User: The target is a bacterial HU family DNA-binding protein.

Target sequence: MNKRELVEAVCEQLQTTKTAAEETVNVVLKAVQEGVKADGQVSVAGFGTWNLRQRAARTGRNPQTGEPMQIKASTSVGFKPAKAWKDSLN

Starting minibinder sequence: MYAARKLISAAKSLLKKAKKQGDPSALATLKAALFLINTAAAIVQANEENGGDVSPAEIEALKKELRELRKENRELNKYKQAVFEALKHQ

Reply: All structures and effects described here are computed, and none has been confirmed by experiment.

User: What does A32Q do in the binder's second helix?

Reply: A32Q is computed to be favorable, so this mutant becomes the parent, the design on which further replacements are made and judged. Binder Ala32 only grazes target Thr24. The longer, polar glutamine rests against target Ala20 and hydrogen bonds to its backbone and to target Glu23, which probably accounts for the gain.

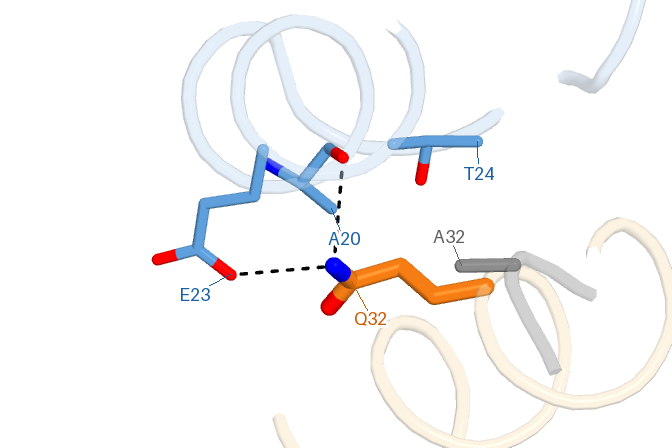
A32Q, with the old side chain in gray, the new one in orange and target Ala20, Glu23 and Thr24 in blue. These views use one predicted model apiece and draw its polar contacts as dashes; the text follows the consensus of the predictions, so the two can differ.

User: What about A46G with N47A, farther along that helix?

Reply: The pair ranks higher, and both replacements are carried forward. Binder Ala46 lies against target Ser43, Val44 and Ala45, whereas glycine makes only faint contact. Binder position 47 hardly engages the target before or after. Binder Asn50 gains hydrogen bonds to target Ser43 and Thr49, although binder Lys31 loses its bond to the target Gln15 backbone and binder Phe35 leaves target Val28. Smaller residues may let the helix settle against the target's strands, but neither replacement can be credited alone.

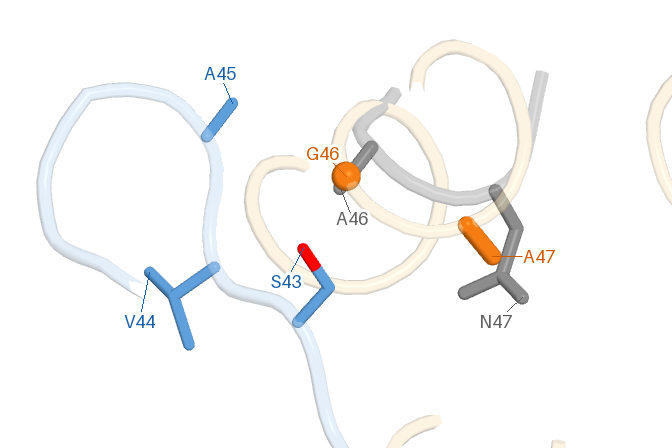
A46G and N47A beside target Ser43, Val44 and Ala45.

User: How does M1R fare at the binder's N-terminus?

Reply: M1R ranks far lower, and the parent stays. The backbone of binder Met1 hydrogen bonds to target Asp39, while Arg1 only brushes that residue and forms no salt bridge despite its opposite charge. The bond from binder Asn50 to target Thr49 also disappears. These changes only partly explain so large a drop.

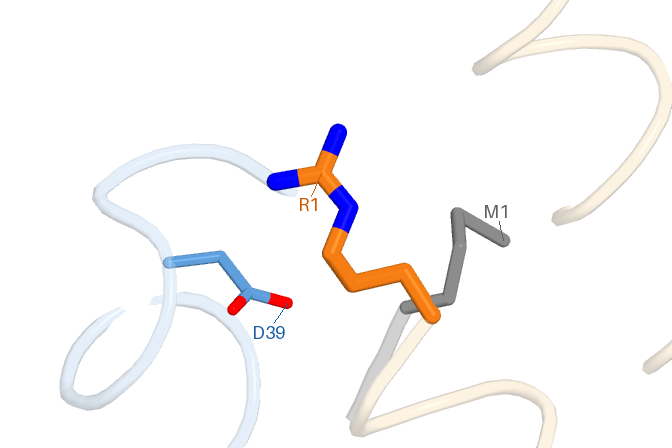
M1R near target Asp39.

User: And A42L, in the second helix?

Reply: A42L is predicted to be harmless, but brings no gain and is not kept. With either residue, binder position 42 makes a backbone-to-backbone hydrogen bond with target Ala45. Leucine adds nonpolar contact with target Val44, which appears to count for little.

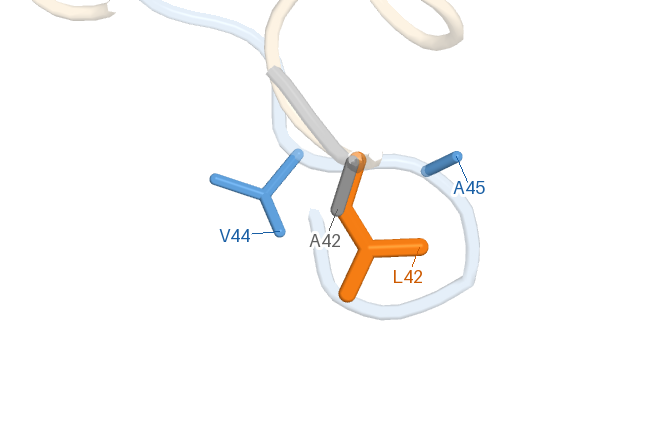
A42L with target Val44 and Ala45.

User: What happens with A3T in the first helix?

Reply: A3T is computed to be unfavorable and is dropped. Binder Ala3 nestles against target Ala31 and Val42. Threonine retains these partners, reaches target Val32 and hydrogen bonds to the Ala31 backbone. Elsewhere, binder Tyr2 gains a bond to target Glu34 and binder Ile43 meets target Val44, but binder Thr39 loses target Val28. A branched side chain may crowd this site and shift the helices, outweighing the added contacts.

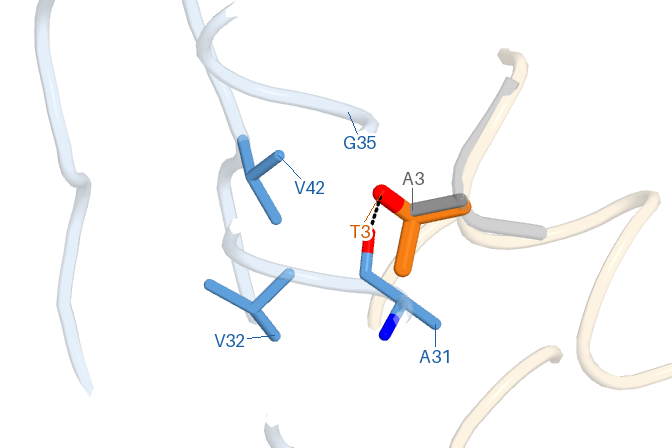
A3T among target Ala31, Val32, Gly35 and Val42.

User: How does Q32V with N50Q compare?

Reply: This mutant ranks about level with the parent, which is retained. Binder Gln32, which in this parent bonds to target Thr24 and the Ala20 backbone, gives way to a valine resting on Thr24. Binder Gln50 touches target Ser43 without the hydrogen bonds of Asn50, and binder Thr39 loses target Val28. Nonpolar contact may offset the lost bonds, though the two effects cannot be separated.

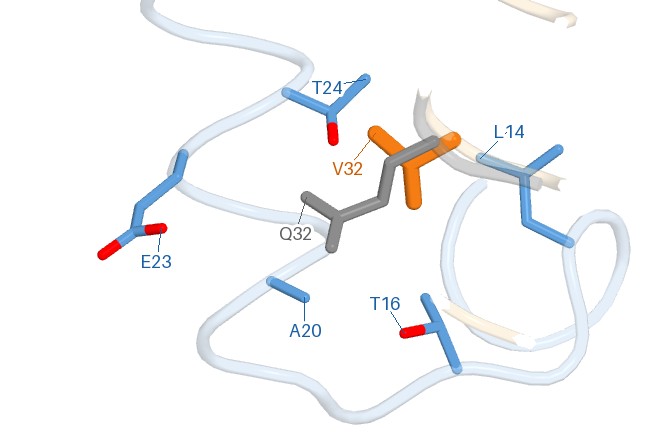
Q32V with target Leu14, Thr16, Ala20, Glu23 and Thr24.

User: What does G46R do?

Reply: G46R is predicted to be very harmful, so glycine stays. Where binder Gly46 only skims the surface, arginine presses on target Ser43 and Ala45 and hydrogen bonds to Ser43. Some contacts return elsewhere, including binder Phe35 with target Val28, but binder Thr39 loses Val28 and binder Asn50 loses its bonds to target Ser43 and Thr49. The bulky side chain plausibly prevents the helix from seating closely against the strands.

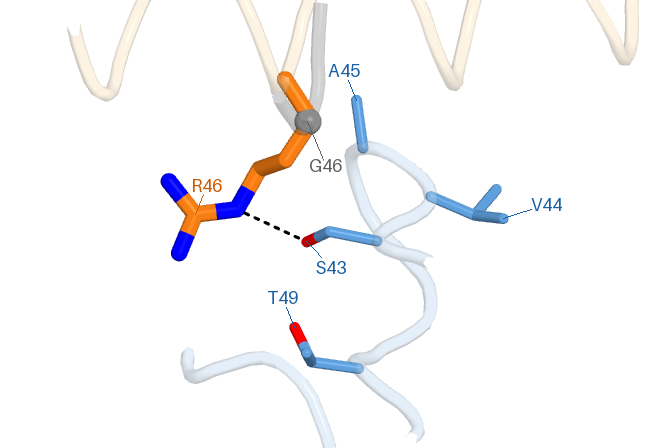
G46R beside target Ser43, Val44, Ala45 and Thr49.

User: And F35I together with I43R, both in the second helix?

Reply: The combination ranks far lower and is set aside. In the parent, binder Phe35 lies against target Leu14 and Thr24, and binder Ile43 lightly touches target Val42, Ser43 and Val44. The mutant cannot be placed reliably on the target. Removing an aromatic ring, putting a charge beside valines, or both could be responsible.

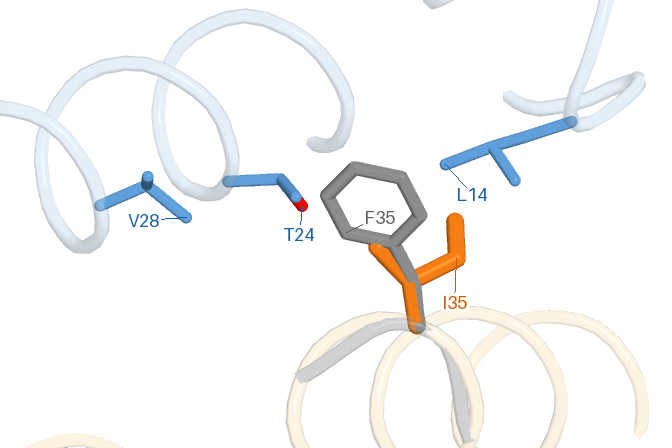
F35I laid onto the parent's pose, with target Leu14, Thr24 and Val28.

User: What is the effect of Q32M with A42S?

Reply: Together they are computed to be unfavorable, and neither is kept. Binder Met32 still touches target Ala20 but lacks the amide that bonds to its backbone and to target Thr24. Binder Ser42 preserves the backbone bond with target Ala45. Binder Lys31 gains bonds to the backbone of target Leu14 and Gln15, while binder Asn50 loses target Thr49. Giving up Thr24 may contribute, but the serine could share the blame.

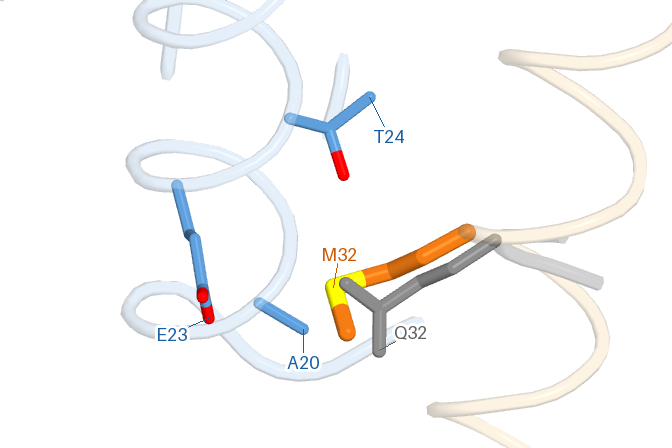
Q32M near target Ala20, Glu23 and Thr24.

User: How about K31R, in the same helix?

Reply: K31R is predicted to be helpful, and this mutant becomes the parent. Binder Lys31 has only glancing contact with target Leu14 and Gln15. Arginine hydrogen bonds to the backbone of both and leans on Gln15, while binder Ala28 settles against target Thr16. Since the charge is unchanged, the benefit likely comes from the broad guanidinium group, which can donate bonds to neighboring carbonyls where the target helix ends.

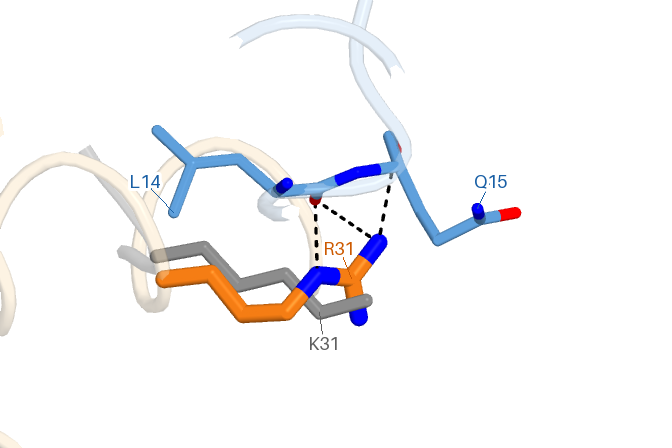
K31R beside target Leu14 and Gln15.

User: What does Q32T do to that parent?

Reply: Q32T is computed to be neutral, so glutamine remains. Binder Thr32 sits against target Thr24, giving up glutamine's hydrogen bonds to that residue and the target Ala20 backbone. Binder Leu36 also loses contact with target Val27. Those bonds therefore seem dispensable when a compact side chain fits against Thr24 instead.

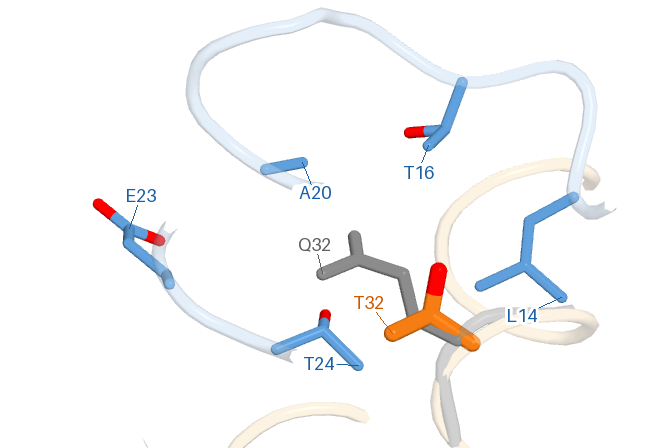
Q32T with target Leu14, Thr16, Ala20, Glu23 and Thr24.

User: And R31L?

Reply: R31L ranks lower and is discarded. Leucine's side chain cannot donate the hydrogen bonds that binder Arg31 makes to the backbone of target Leu14 and Gln15, and it scarcely reaches Leu14. Binder Phe35 loses its contact with Leu14 too. This suggests that the site rewards a long hydrogen bond donor over a shorter nonpolar group.

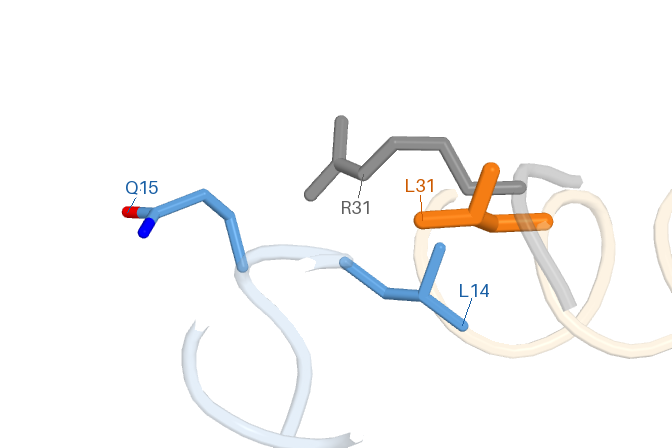
R31L beside target Leu14 and Gln15.

User: What happens when A3M is combined with Q32V?

Reply: The pair is predicted to be very harmful, leaving the parent in place. No dependable arrangement emerges to compare with binder Ala3 against target Ala31 and Val42, or binder Gln32 against target Ala20 and Thr24. Crowding by methionine is the likelier cause, since threonine at binder position 3 is unfavorable and Q32V is tolerated in another pairing, but A3M is not assessed alone.

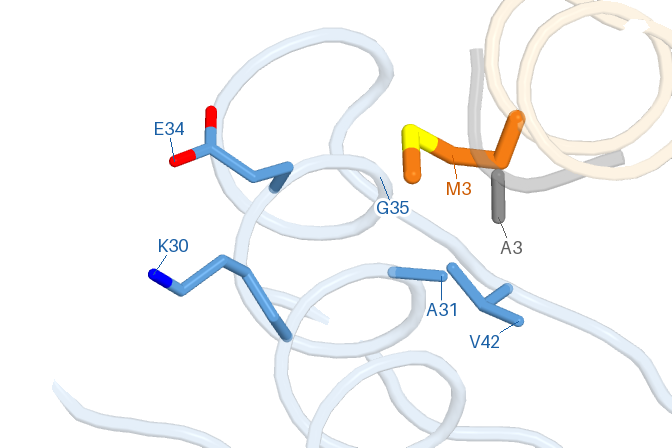
A3M among target Lys30, Ala31, Glu34, Gly35 and Val42.

User: How do A28T and E49F fare together, at opposite ends of the second helix?

Reply: This mutant ranks lower and is not carried forward. Binder position 28 rests on target Thr16 as either alanine or threonine. Binder Glu49 just grazes target Ala45, and phenylalanine there finds no consistent partner. The contacts change too little to explain the decline.

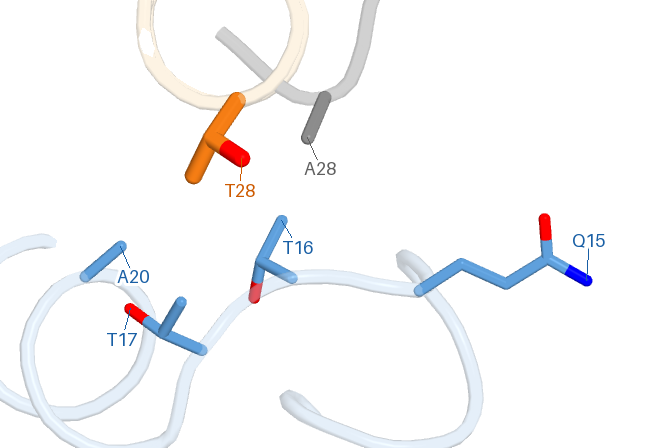
A28T near target Gln15, Thr16, Thr17 and Ala20.

User: What about Y2N, at the start of the first helix?

Reply: Y2N is predicted to be harmless, though with no advantage it is not adopted. Binder Tyr2 covers target Glu34, Gly35 and Ala38 and hydrogen bonds to Glu34. Asparagine retains only the Ala38 contact and the bond from its own backbone to target Asp39. That backbone bond may matter more than the ring.

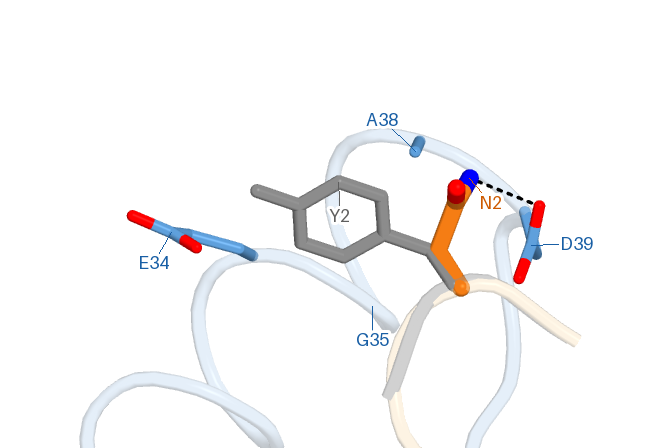
Y2N with target Glu34, Gly35, Ala38 and Asp39.

User: What does L7K do in that helix?

Reply: L7K is computed to be strongly unfavorable, and leucine stays. Binder Leu7 fits against a nonpolar patch formed by target Val27, Val28 and Ala31. With lysine, the binder's position on the target becomes uncertain. The probable reason is the cost of burying a charge where nothing can pair with it.

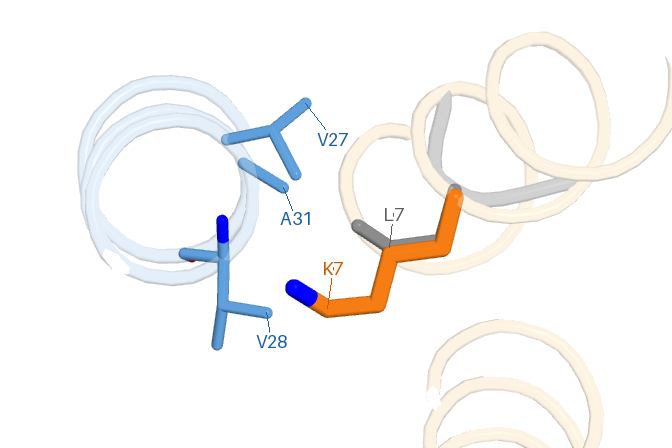
L7K laid onto the parent's pose, with target Val27, Val28 and Ala31.

User: And L36I, in the second helix?

Reply: L36I ranks about the same, so the parent is unchanged. Binder Leu36 contacts target Val27, and isoleucine does so while also reaching target Thr24. The two side chains are alike in size and hydrophobicity, and either shape seems to serve.

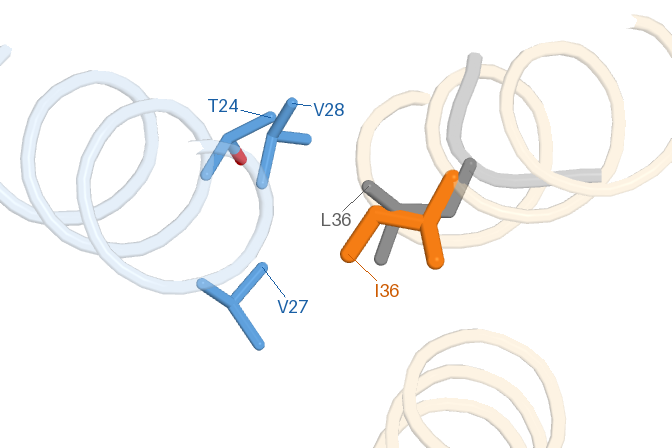
L36I beside target Thr24, Val27 and Val28.

User: How does L7K with Q32G compare?

Reply: It ranks far lower and is not kept. The replacements remove binder Leu7 from target Val27, Val28 and Ala31 and strip away the binder Gln32 side chain that bonds to target Ala20 and Thr24. The resulting complex is too uncertain for contacts to be read. L7K alone is already very harmful, so glycine's share is unknown.

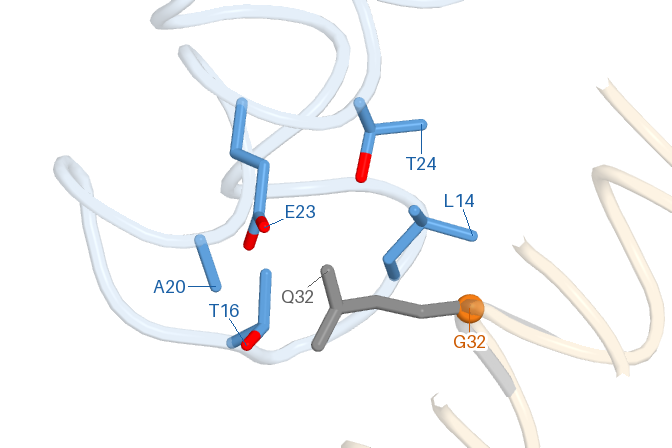
Q32G laid onto the parent's pose, with target Leu14, Thr16, Ala20, Glu23 and Thr24.

User: Which design ranks highest overall?

Reply: The design carrying K31R, A32Q, A46G and N47A does. It ranks far higher than the starting minibinder, and its interface is predicted with confidence.

Its sequence is: MYAARKLISAAKSLLKKAKKQGDPSALATLRQALFLINTAAAIVQGAEENGGDVSPAEIEALKKELRELRKENRELNKYKQAVFEALKHQ

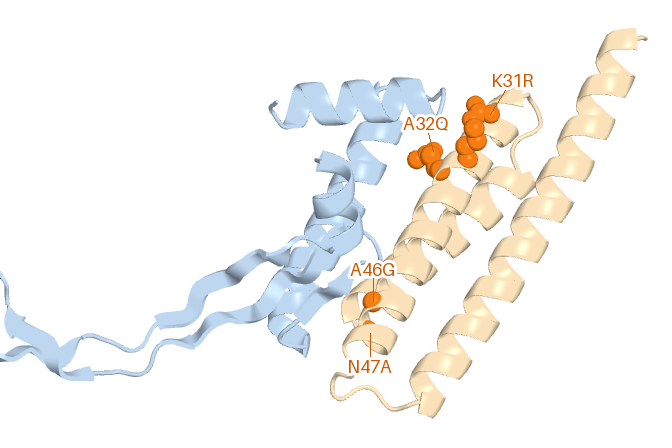
The whole final complex, with the target in pale blue, the binder in pale orange and side chains that differ from the start as orange spheres.

User: What does this target want from a binder?

Reply: The predictions favor a nonpolar center, with a small alanine at binder position 3 against target Ala31 and Val42, and leucine at position 7 against target Val27, Val28 and Ala31. Binder Phe35, Leu36 and Thr39 extend that surface, and isoleucine serves equally at 36.

Around this center, they favor arginine at binder position 31 for the backbone of target Leu14 and Gln15, and glutamine or threonine at 32 to engage target Thr24. Near the target's strands, binder Gly46 and Ala47 are favored as a pair, with Asn50 reaching target Ser43 and Thr49. The modelled interface also holds a salt bridge from binder Lys6 to target Glu34, and backbone bonds from binder positions 1 and 2 to target Asp39 and from 42 to target Ala45. The side chains at 2 and 42 allow some variation.

The predictions argue against lysine at binder position 7, arginine at 1 or 46, larger residues at 3 and leucine at 31. They also disfavor F35I with I43R, Q32M with A42S, and A28T with E49F, each judged only as a pair.